Biochemist: Which surface of the target does this nanobody cover?

Structural biologist: Mostly strands and loops near the N-terminus of a cupin domain-containing protein from Actinomycetes. All structures and outcomes here are computed, not measured, with effects drawn from comparing predicted interfaces.

Biochemist: The target is: MSGLWRIGPEEGAEFPYKPADTDTFHVIEGEAELETPDGEKIEVVAGGIYSFPAGFTATWRTRSPFMKFFVVG

The starting nanobody, numbered sequentially rather than by an antibody scheme, is: QVQLQESGGGLVQAGGSLRLSCAASGFTDSDYFEGWYRQAPGKEREFVAWIDTDGDTWYADSVKGRFTISRDNAKNTVYLQMNSLKPEDTAVYYCARLIITSSGPKYYWGQGTQVTVSS

Predicted starting complex, target first:
Amino acid sequence: MSGLWRIGPEEGAEFPYKPADTDTFHVIEGEAELETPDGEKIEVVAGGIYSFPAGFTATWRTRSPFMKFFVVG
Amino acid sequence: QVQLQESGGGLVQAGGSLRLSCAASGFTDSDYFEGWYRQAPGKEREFVAWIDTDGDTWYADSVKGRFTISRDNAKNTVYLQMNSLKPEDTAVYYCARLIITSSGPKYYWGQGTQVTVSS
């Protein structure tokens, strides 16, 4: 599955992130932070390409209007 | 038709414990997160805890080791066990359900229950 995924200013800034399958994405706009349960912080920023395996667990914190193109699976 | 109903709030002395409950009805989704947020007077609503359908949990740093989220599937009810309570935990606690869609997260909120921790 692939597509554009975005969060606007009205959506919640913090929510759980746990992809059901490998989530590979290119950040087109904005930035966010992923914080793992043990406190490690990973920044995802415009221009970057990131991949997280199925079951990866973090808190997603949106820092700006955010858009990514993703491929799951 | 969808509803989230909190209960269990109240007044408790610092160091004490409370258990909040959130009963859900009318939801048909099979994959979702359930959790708690809180809002103190004059402050923004903040994340407290989430649980997913697999039983995985997420906690805010300020509550780790003191609060435990759990779920009773037979009752379709989520609990927040709050131990070692501090005056800083005083807030309205909101039950939430979160469904991740292709266009982003969608939140459903309860009405809130007041928790007051006196020193």

We begin with Ile100 to Tyr and Ser103 to Thr in the binder's CDR3. Ile100 rests on target Phe15, and Ser103 grazes target Arg6. Gain, loss, or wash?

Structural biologist: A predicted wash, so the start remains the working design. Tyr100 adds a hydrogen bond to the backbone of target Pro16, without evident benefit, and Thr103 stays peripheral.

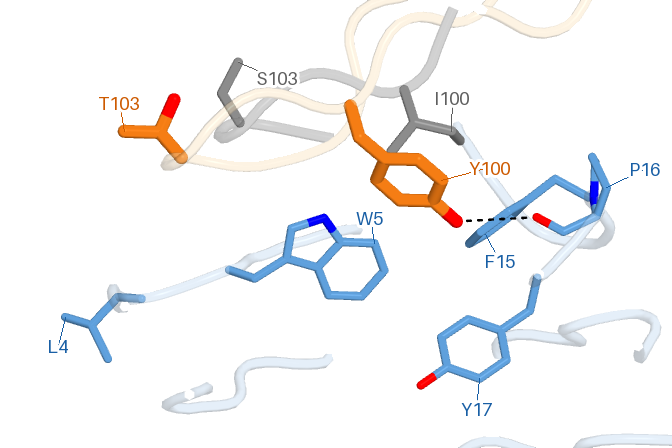
Ile100 to Tyr and Ser103 to Thr near target Trp5, Phe15 and Pro16, with old side chains gray, new ones orange and target residues blue. Only one of the repeated predictions is pictured each time, with dashes for its possible hydrogen bonds; the discussion ignores those that don't recur across predictions.

Biochemist: Asp52 in CDR2 forms a salt bridge with target Lys18, and Ser102 skims target Leu4 and Trp5. How do Asp52 to Glu and Ser102 to Gln affect the favourability of binding?

Structural biologist: It goes down in the prediction, and no reliable pose emerges. Glutamate's extra length may suit the salt bridge poorly, but either substitution could be responsible.

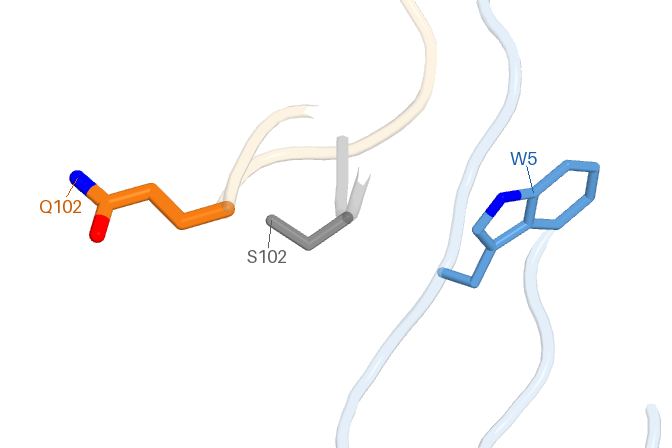
Ser102 to Gln beside target Trp5.

Biochemist: What do Trp50 to Tyr and Gly104 to Phe do to affinity? Trp50 lies against target Pro16, while Gly104 brushes target Trp5 and Arg6.

Structural biologist: They leave predicted affinity about the same, so neither is kept. Tyr50 touches target Phe15 and Pro16, while target Arg6 meets Phe104 and pairs backbones with Ser103, apparently to no net advantage.

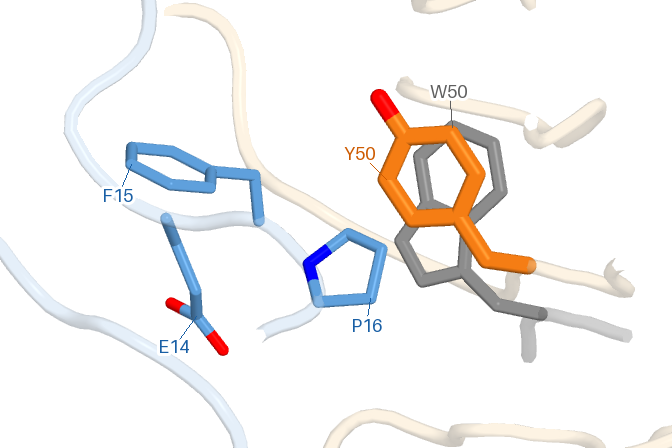
Trp50 to Tyr near target Glu14, Phe15 and Pro16.

Biochemist: Phe33 in CDR1 also sits on target Pro16. Does Phe33 to Tyr, with the lightly engaged Gly104 changed to Asn, lose affinity?

Structural biologist: Yes, predicted affinity falls, and the binder's placement becomes uncertain. The added hydroxyl may be unwelcome beside the proline, though it isn't tested alone.

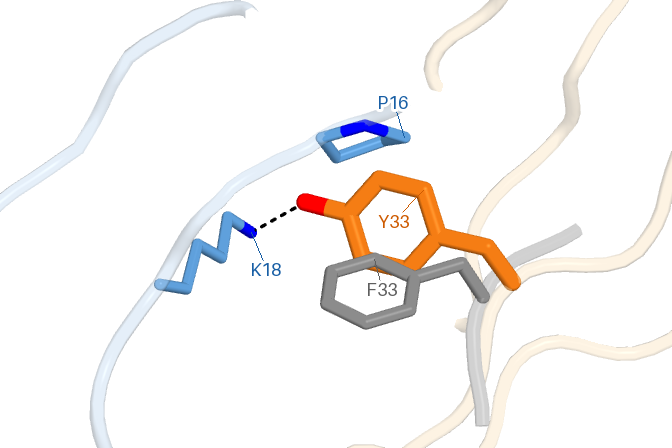
Phe33 to Tyr near target Pro16 and Lys18.

Biochemist: Next, Ser30 to Thr and Pro105 to Leu. Ser30 has no lasting contact, and Pro105 nestles against target Trp5 and Phe15. Gain, loss, or wash?

Structural biologist: A large predicted gain, and both enter the working design. Leu105 also reaches target Ile7, and backbone hydrogen bonds form from Ser103 to target Arg6 and Gly104 to target Trp5. Thr30 stays out of contact, so leucine may be filling a hydrophobic patch and freeing the loop to align, though its effect isn't isolated.

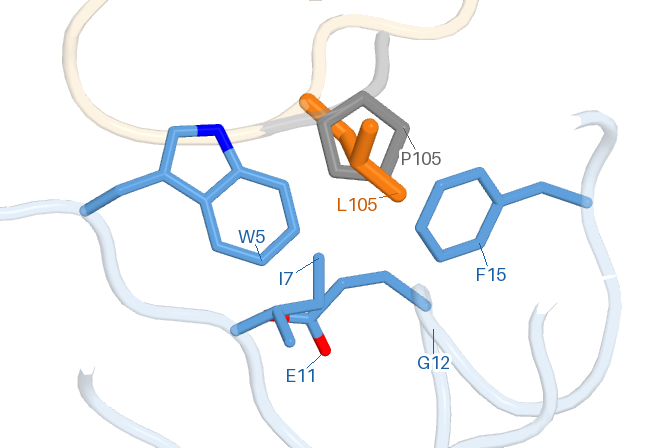
Pro105 to Leu near target Trp5, Ile7 and Phe15.

Biochemist: Thr101 and Ser103 now make backbone hydrogen bonds to target Trp5 and Arg6, respectively. How does favourability respond to Thr101 to Leu and Ser103 to Thr?

Structural biologist: It is predicted to rise, and both carry forward. The same bonds persist, so the contacts don't explain it. Branched threonine might favour an extended backbone at 103.

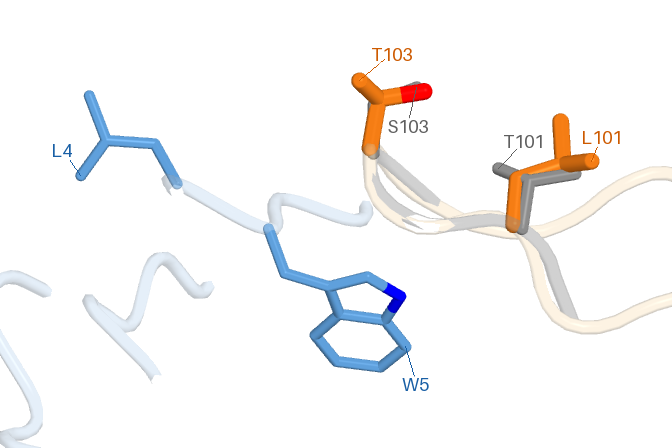
Thr101 to Leu and Ser103 to Thr beside target Leu4 and Trp5.

Biochemist: What about Phe33 to Tyr, over target Pro16, with Gly104 to Ser, where the backbone bonds to target Trp5?

Structural biologist: That sharply reduces predicted affinity. Both contacts survive, and Ser104 adds a bond to target Arg6's backbone, but binder Tyr107 loses one to target Glu11's backbone. The loop may shift, or burying the Tyr33 hydroxyl may be costly.

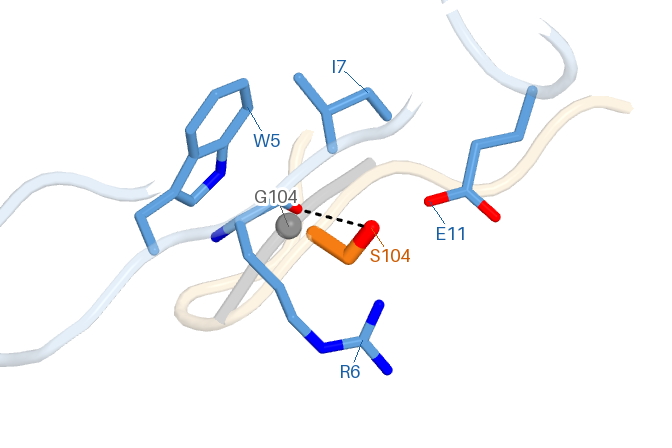
Gly104 to Ser near target Trp5, Arg6 and Glu11.

Biochemist: Ser102 leans on target Met1, and Leu105 on target Trp5, Ile7, Glu11 and Phe15. Is affinity lost with Ser102 to Arg and Leu105 to Gly?

Structural biologist: Yes, heavily, in a prediction that yields no dependable pose. Removing leucine plausibly leaves the hydrophobic patch uncovered, though arginine may contribute.

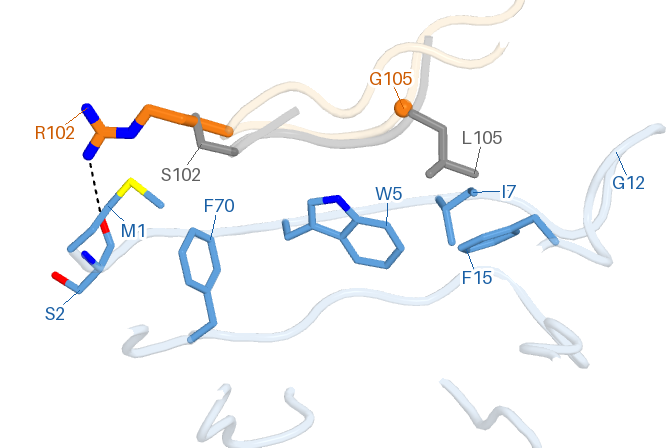
Ser102 to Arg and Leu105 to Gly near target Met1, Trp5, Ile7 and Phe15.

Biochemist: A quick check on Phe33 to Lys and Asp52 to Glu, at the contacts with target Pro16 and Lys18: gain, loss, or wash?

Structural biologist: A large predicted loss, with the docking unresolved. Lysine replaces a ring with positive charge near target Lys18, which may compound a poorer fit by glutamate.

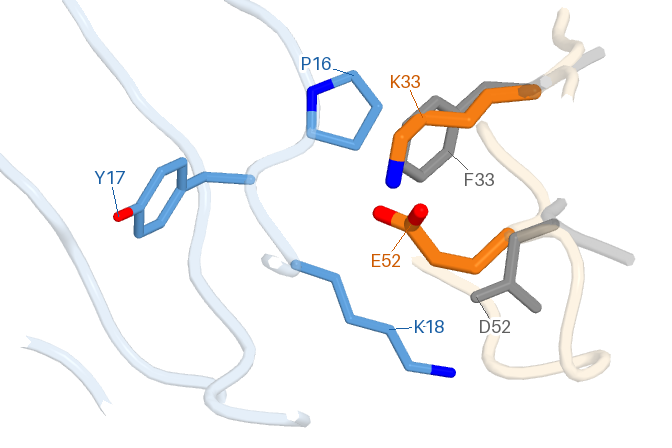
Phe33 to Lys and Asp52 to Glu, overlaid on the earlier design's pose, near target Pro16 and Lys18.

Biochemist: How favourable is binding with Phe33 to Arg and Gly104 to Ala, changing the partners of target Pro16 and Trp5?

Structural biologist: Far less so, by prediction, and there is no trustworthy pose to inspect. A cation probably suits the proline poorly, and alanine might restrict the loop.

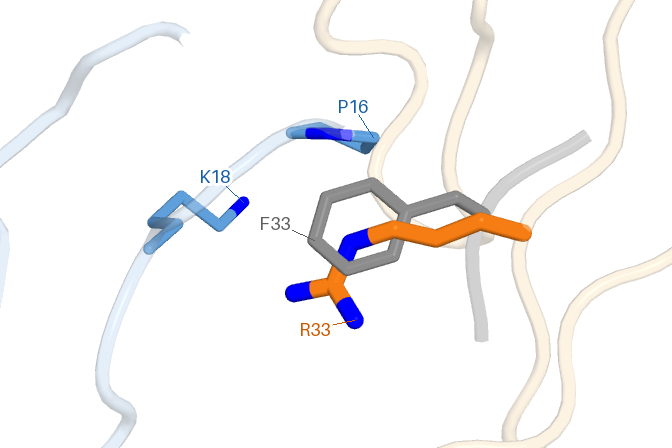
Phe33 to Arg near target Pro16 and Lys18.

Biochemist: This round pairs Trp50 to Val with Ile100 to Tyr, where the old residues contact target Pro16 and Phe15, respectively. What happens to affinity?

Structural biologist: Predicted affinity rises, and both join the working design. Val50 still meets target Pro16, while Tyr100 lies against target Trp5 and Phe15 and hydrogen-bonds to Pro16's backbone. Tyr107 gains target Gly12, although Leu98 eases off target Phe15 and Pro16, and Leu105 off Trp5. Tyr100 brought no gain in its earlier pairing, so it may need the smaller Val50 or the remodelled CDR3.

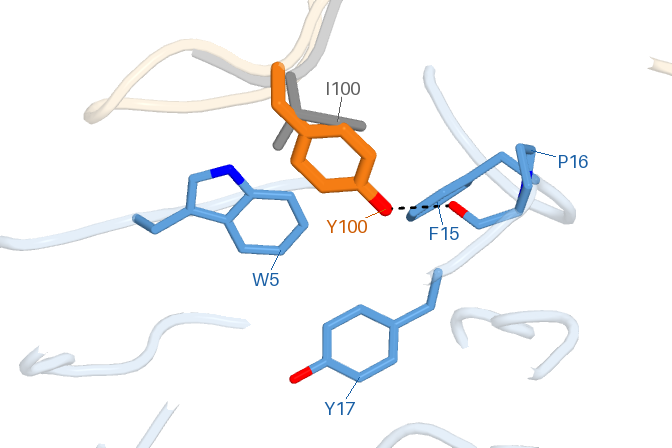
Ile100 to Tyr near target Trp5, Phe15 and Pro16.

Biochemist: Does Phe33 to Arg, at target Pro16, cost affinity when combined with Asp56 to Glu, at another salt bridge to target Lys18?

Structural biologist: Yes, the computed loss is large, with no credible placement. Both Arg33 variants fare badly, suggesting the ring matters, but Glu56 may share the blame.

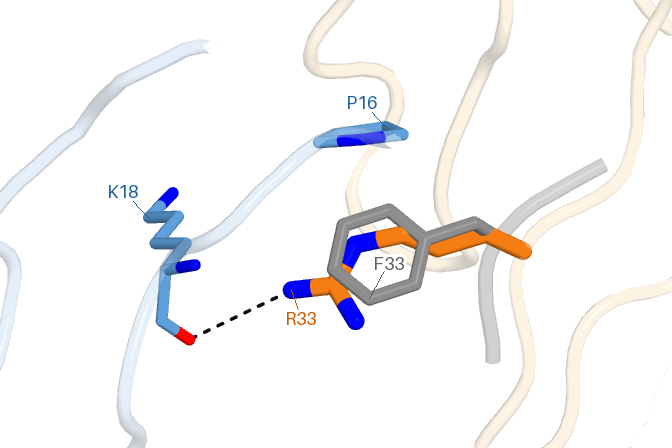
Phe33 to Arg beside target Pro16 and Lys18.

Biochemist: Now Asp52 to Tyr and Ser102 to Met. Asp52 pairs with target Lys18, and Ser102 just grazes target Met1, Leu4, Trp5 and Phe70. Gain, loss, or wash?

Structural biologist: A predicted loss. Tyr52 lies along target Lys18, and Met102 against target Met1 and Phe70. That packing probably cannot repay the missing salt bridge.

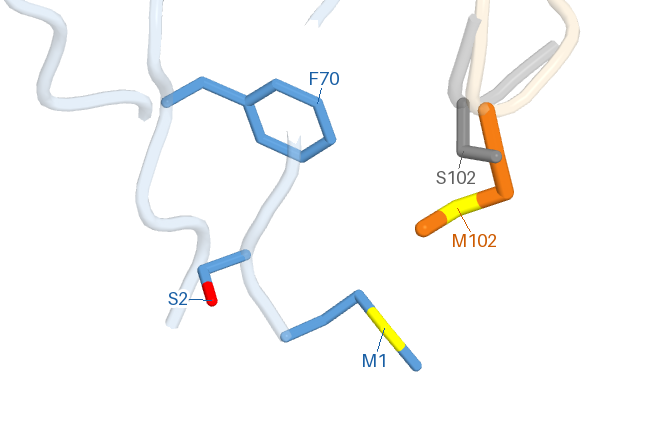
Ser102 to Met near target Met1 and Phe70.

Biochemist: How does favourability change with Tyr100 to Ile, at target Trp5, Phe15 and Pro16, plus Ser102 to Trp at that loose contact?

Structural biologist: It drops in the model. Trp102 reaches target Met1, Phe70 and Val72, but Ile100 has no stable partner. Again, bulk at 102 seems not to offset a loss elsewhere.

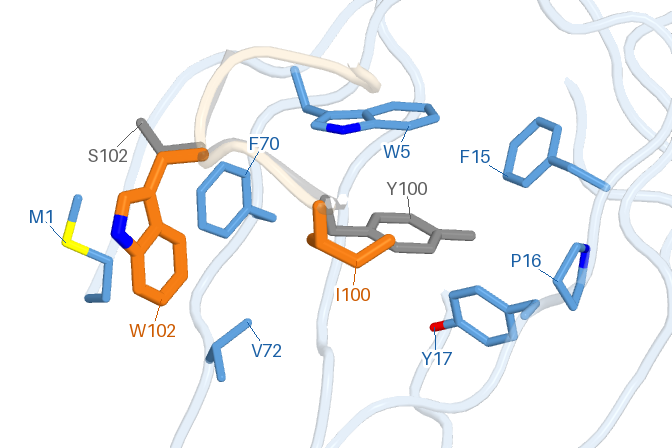
Tyr100 to Ile and Ser102 to Trp near target Met1, Phe15, Phe70 and Val72.

Biochemist: Trp58 in CDR2 spans target Pro16, Lys18, Thr57 and Thr59 and hydrogen-bonds to target Ala58's backbone. Leu98 only brushes target Phe15 and Pro16. What do Trp58 to Arg and Leu98 to Phe do?

Structural biologist: They greatly reduce predicted affinity and leave the pose in doubt. Arginine probably cannot replace the indole's broad face, although Phe98 might also crowd the interface.

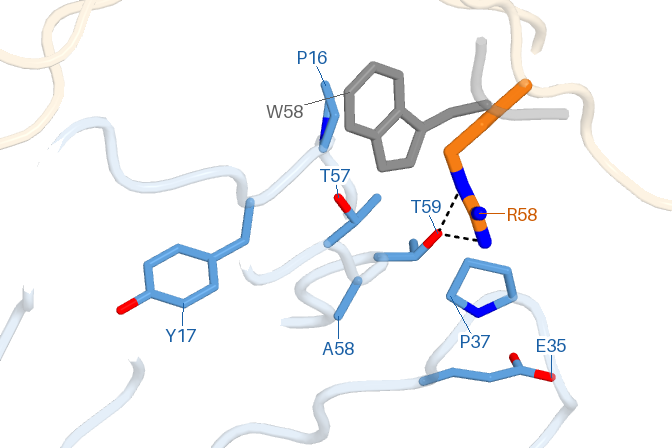
Trp58 to Arg near target Pro16, Thr57, Ala58 and Thr59.

Biochemist: Is affinity lost on reverting Tyr100 to Ile and Thr103 to Ser? Tyr100 engages target Trp5, Phe15 and Pro16, and Thr103 pairs backbones with target Arg6.

Structural biologist: Yes, a steep loss is predicted. Ser103 keeps the backbone bond, but Ile100 scarcely reaches the target's rings. Both Ile100 reversions hurt, which suggests this interface now relies on tyrosine.

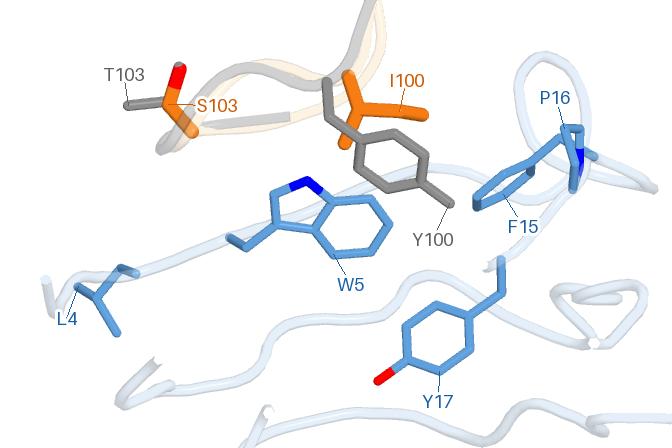
Tyr100 to Ile and Thr103 to Ser near target Trp5, Phe15 and Pro16.

Biochemist: Take Phe33 to Tyr with Gly104 to Ile, again at target Pro16 and Trp5. Gain, loss, or wash?

Structural biologist: A large predicted loss. Tyr33 stays on the proline, but Ile104 and Leu101 lack the backbone bonds to target Trp5, and Tyr100 loses target Phe15 and Pro16. A branched residue may distort CDR3, though Tyr33 clouds the attribution.

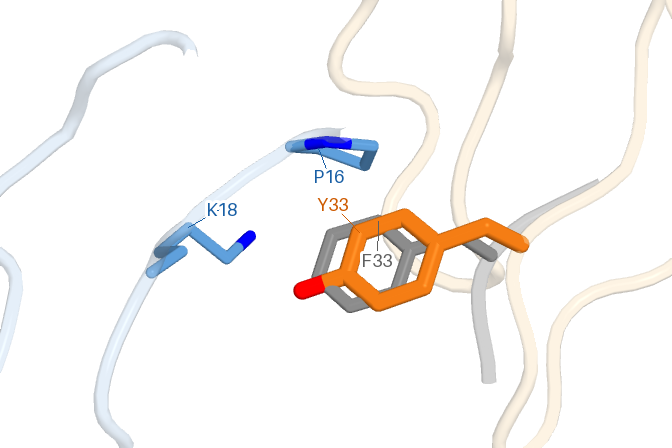
Phe33 to Tyr beside target Pro16 and Lys18.

Biochemist: Phe33 covers target Pro16, and Tyr107 rests on target Gly12. How do Phe33 to Gly and Tyr107 to Phe affect favourability?

Structural biologist: It falls sharply in the prediction. Phe107 touches target Glu11 and Gly12, and Ser102 picks up target Met1, but Gly33 holds nothing and Tyr100 leaves target Trp5 and Phe15. Phe33 may also support neighbouring contacts.

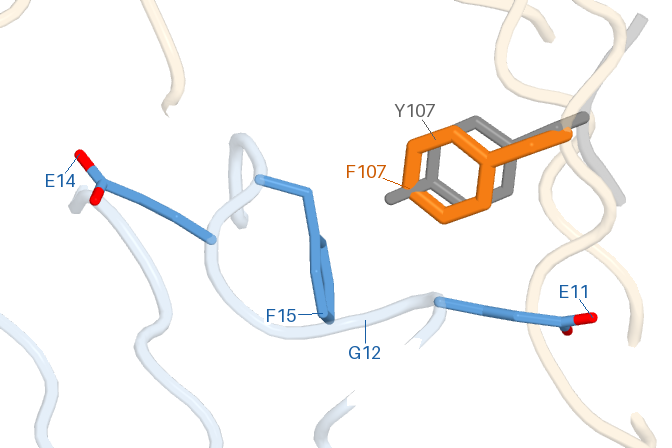
Tyr107 to Phe near target Glu11 and Gly12.

Biochemist: Leu101 makes a backbone bond to target Trp5, and Leu105 sits against target Ile7 and Phe15. What do Leu101 to Tyr and Leu105 to Phe do to affinity?

Structural biologist: They reduce it greatly, as modelled. Phe105 contacts target Trp5, Ile7 and Phe15, but Tyr101 loses the backbone bond. The larger rings may push the loop out of alignment.

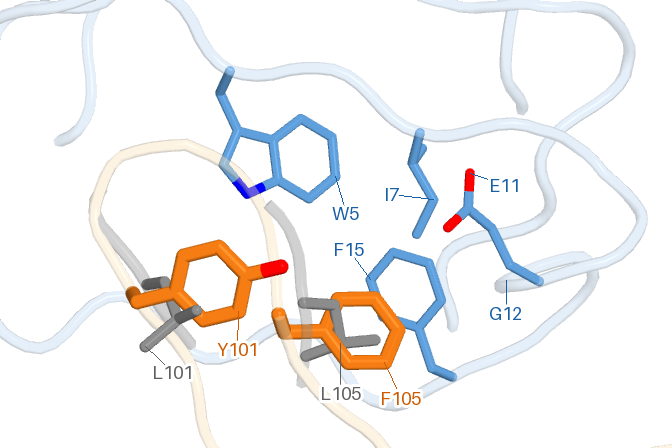
Leu101 to Tyr and Leu105 to Phe near target Trp5, Ile7 and Phe15.

Biochemist: Which design comes out best?

Structural biologist: The one combining Ser30 to Thr, Trp50 to Val, Ile100 to Tyr, Thr101 to Leu, Ser103 to Thr and Pro105 to Leu. Its interface is confidently predicted and ranks far above the start: QVQLQESGGGLVQAGGSLRLSCAASGFTDTDYFEGWYRQAPGKEREFVAVIDTDGDTWYADSVKGRFTISRDNAKNTVYLQMNSLKPEDTAVYYCARLIYLSTGLKYYWGQGTQVTVSS

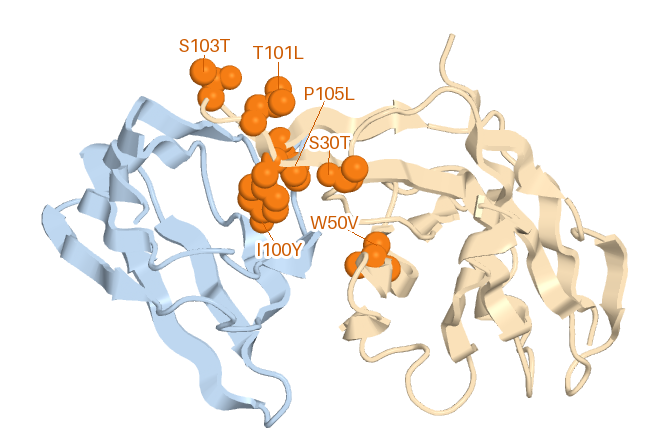
The final complex, with the target pale blue, the binder pale orange and substituted side chains as orange spheres.

Biochemist: So what does this target want from a binder?

Structural biologist: The predictions favour Phe33 and Trp58 around target Pro16, with valine sufficient at 50, and aspartates at 52, 54 and 56 around target Lys18. Framework Tyr37 and Phe47 meet target Glu14 but are untested. In CDR3, they favour Tyr100 and Leu105 on the hydrophobic patch of target Trp5, Ile7 and Phe15, with Leu101, Thr103 and Gly104 making backbone bonds to target Trp5 and Arg6.

Because substitutions come in pairs, individual roles are inferred. Still, the predictions argue against replacing Phe33 or Trp58, lengthening or neutralising the aspartates, or trading established contacts for bulk at 102. Once CDR3 lies along the target strand, they also disfavour side chains at 104 and rings at 101 and 105 together.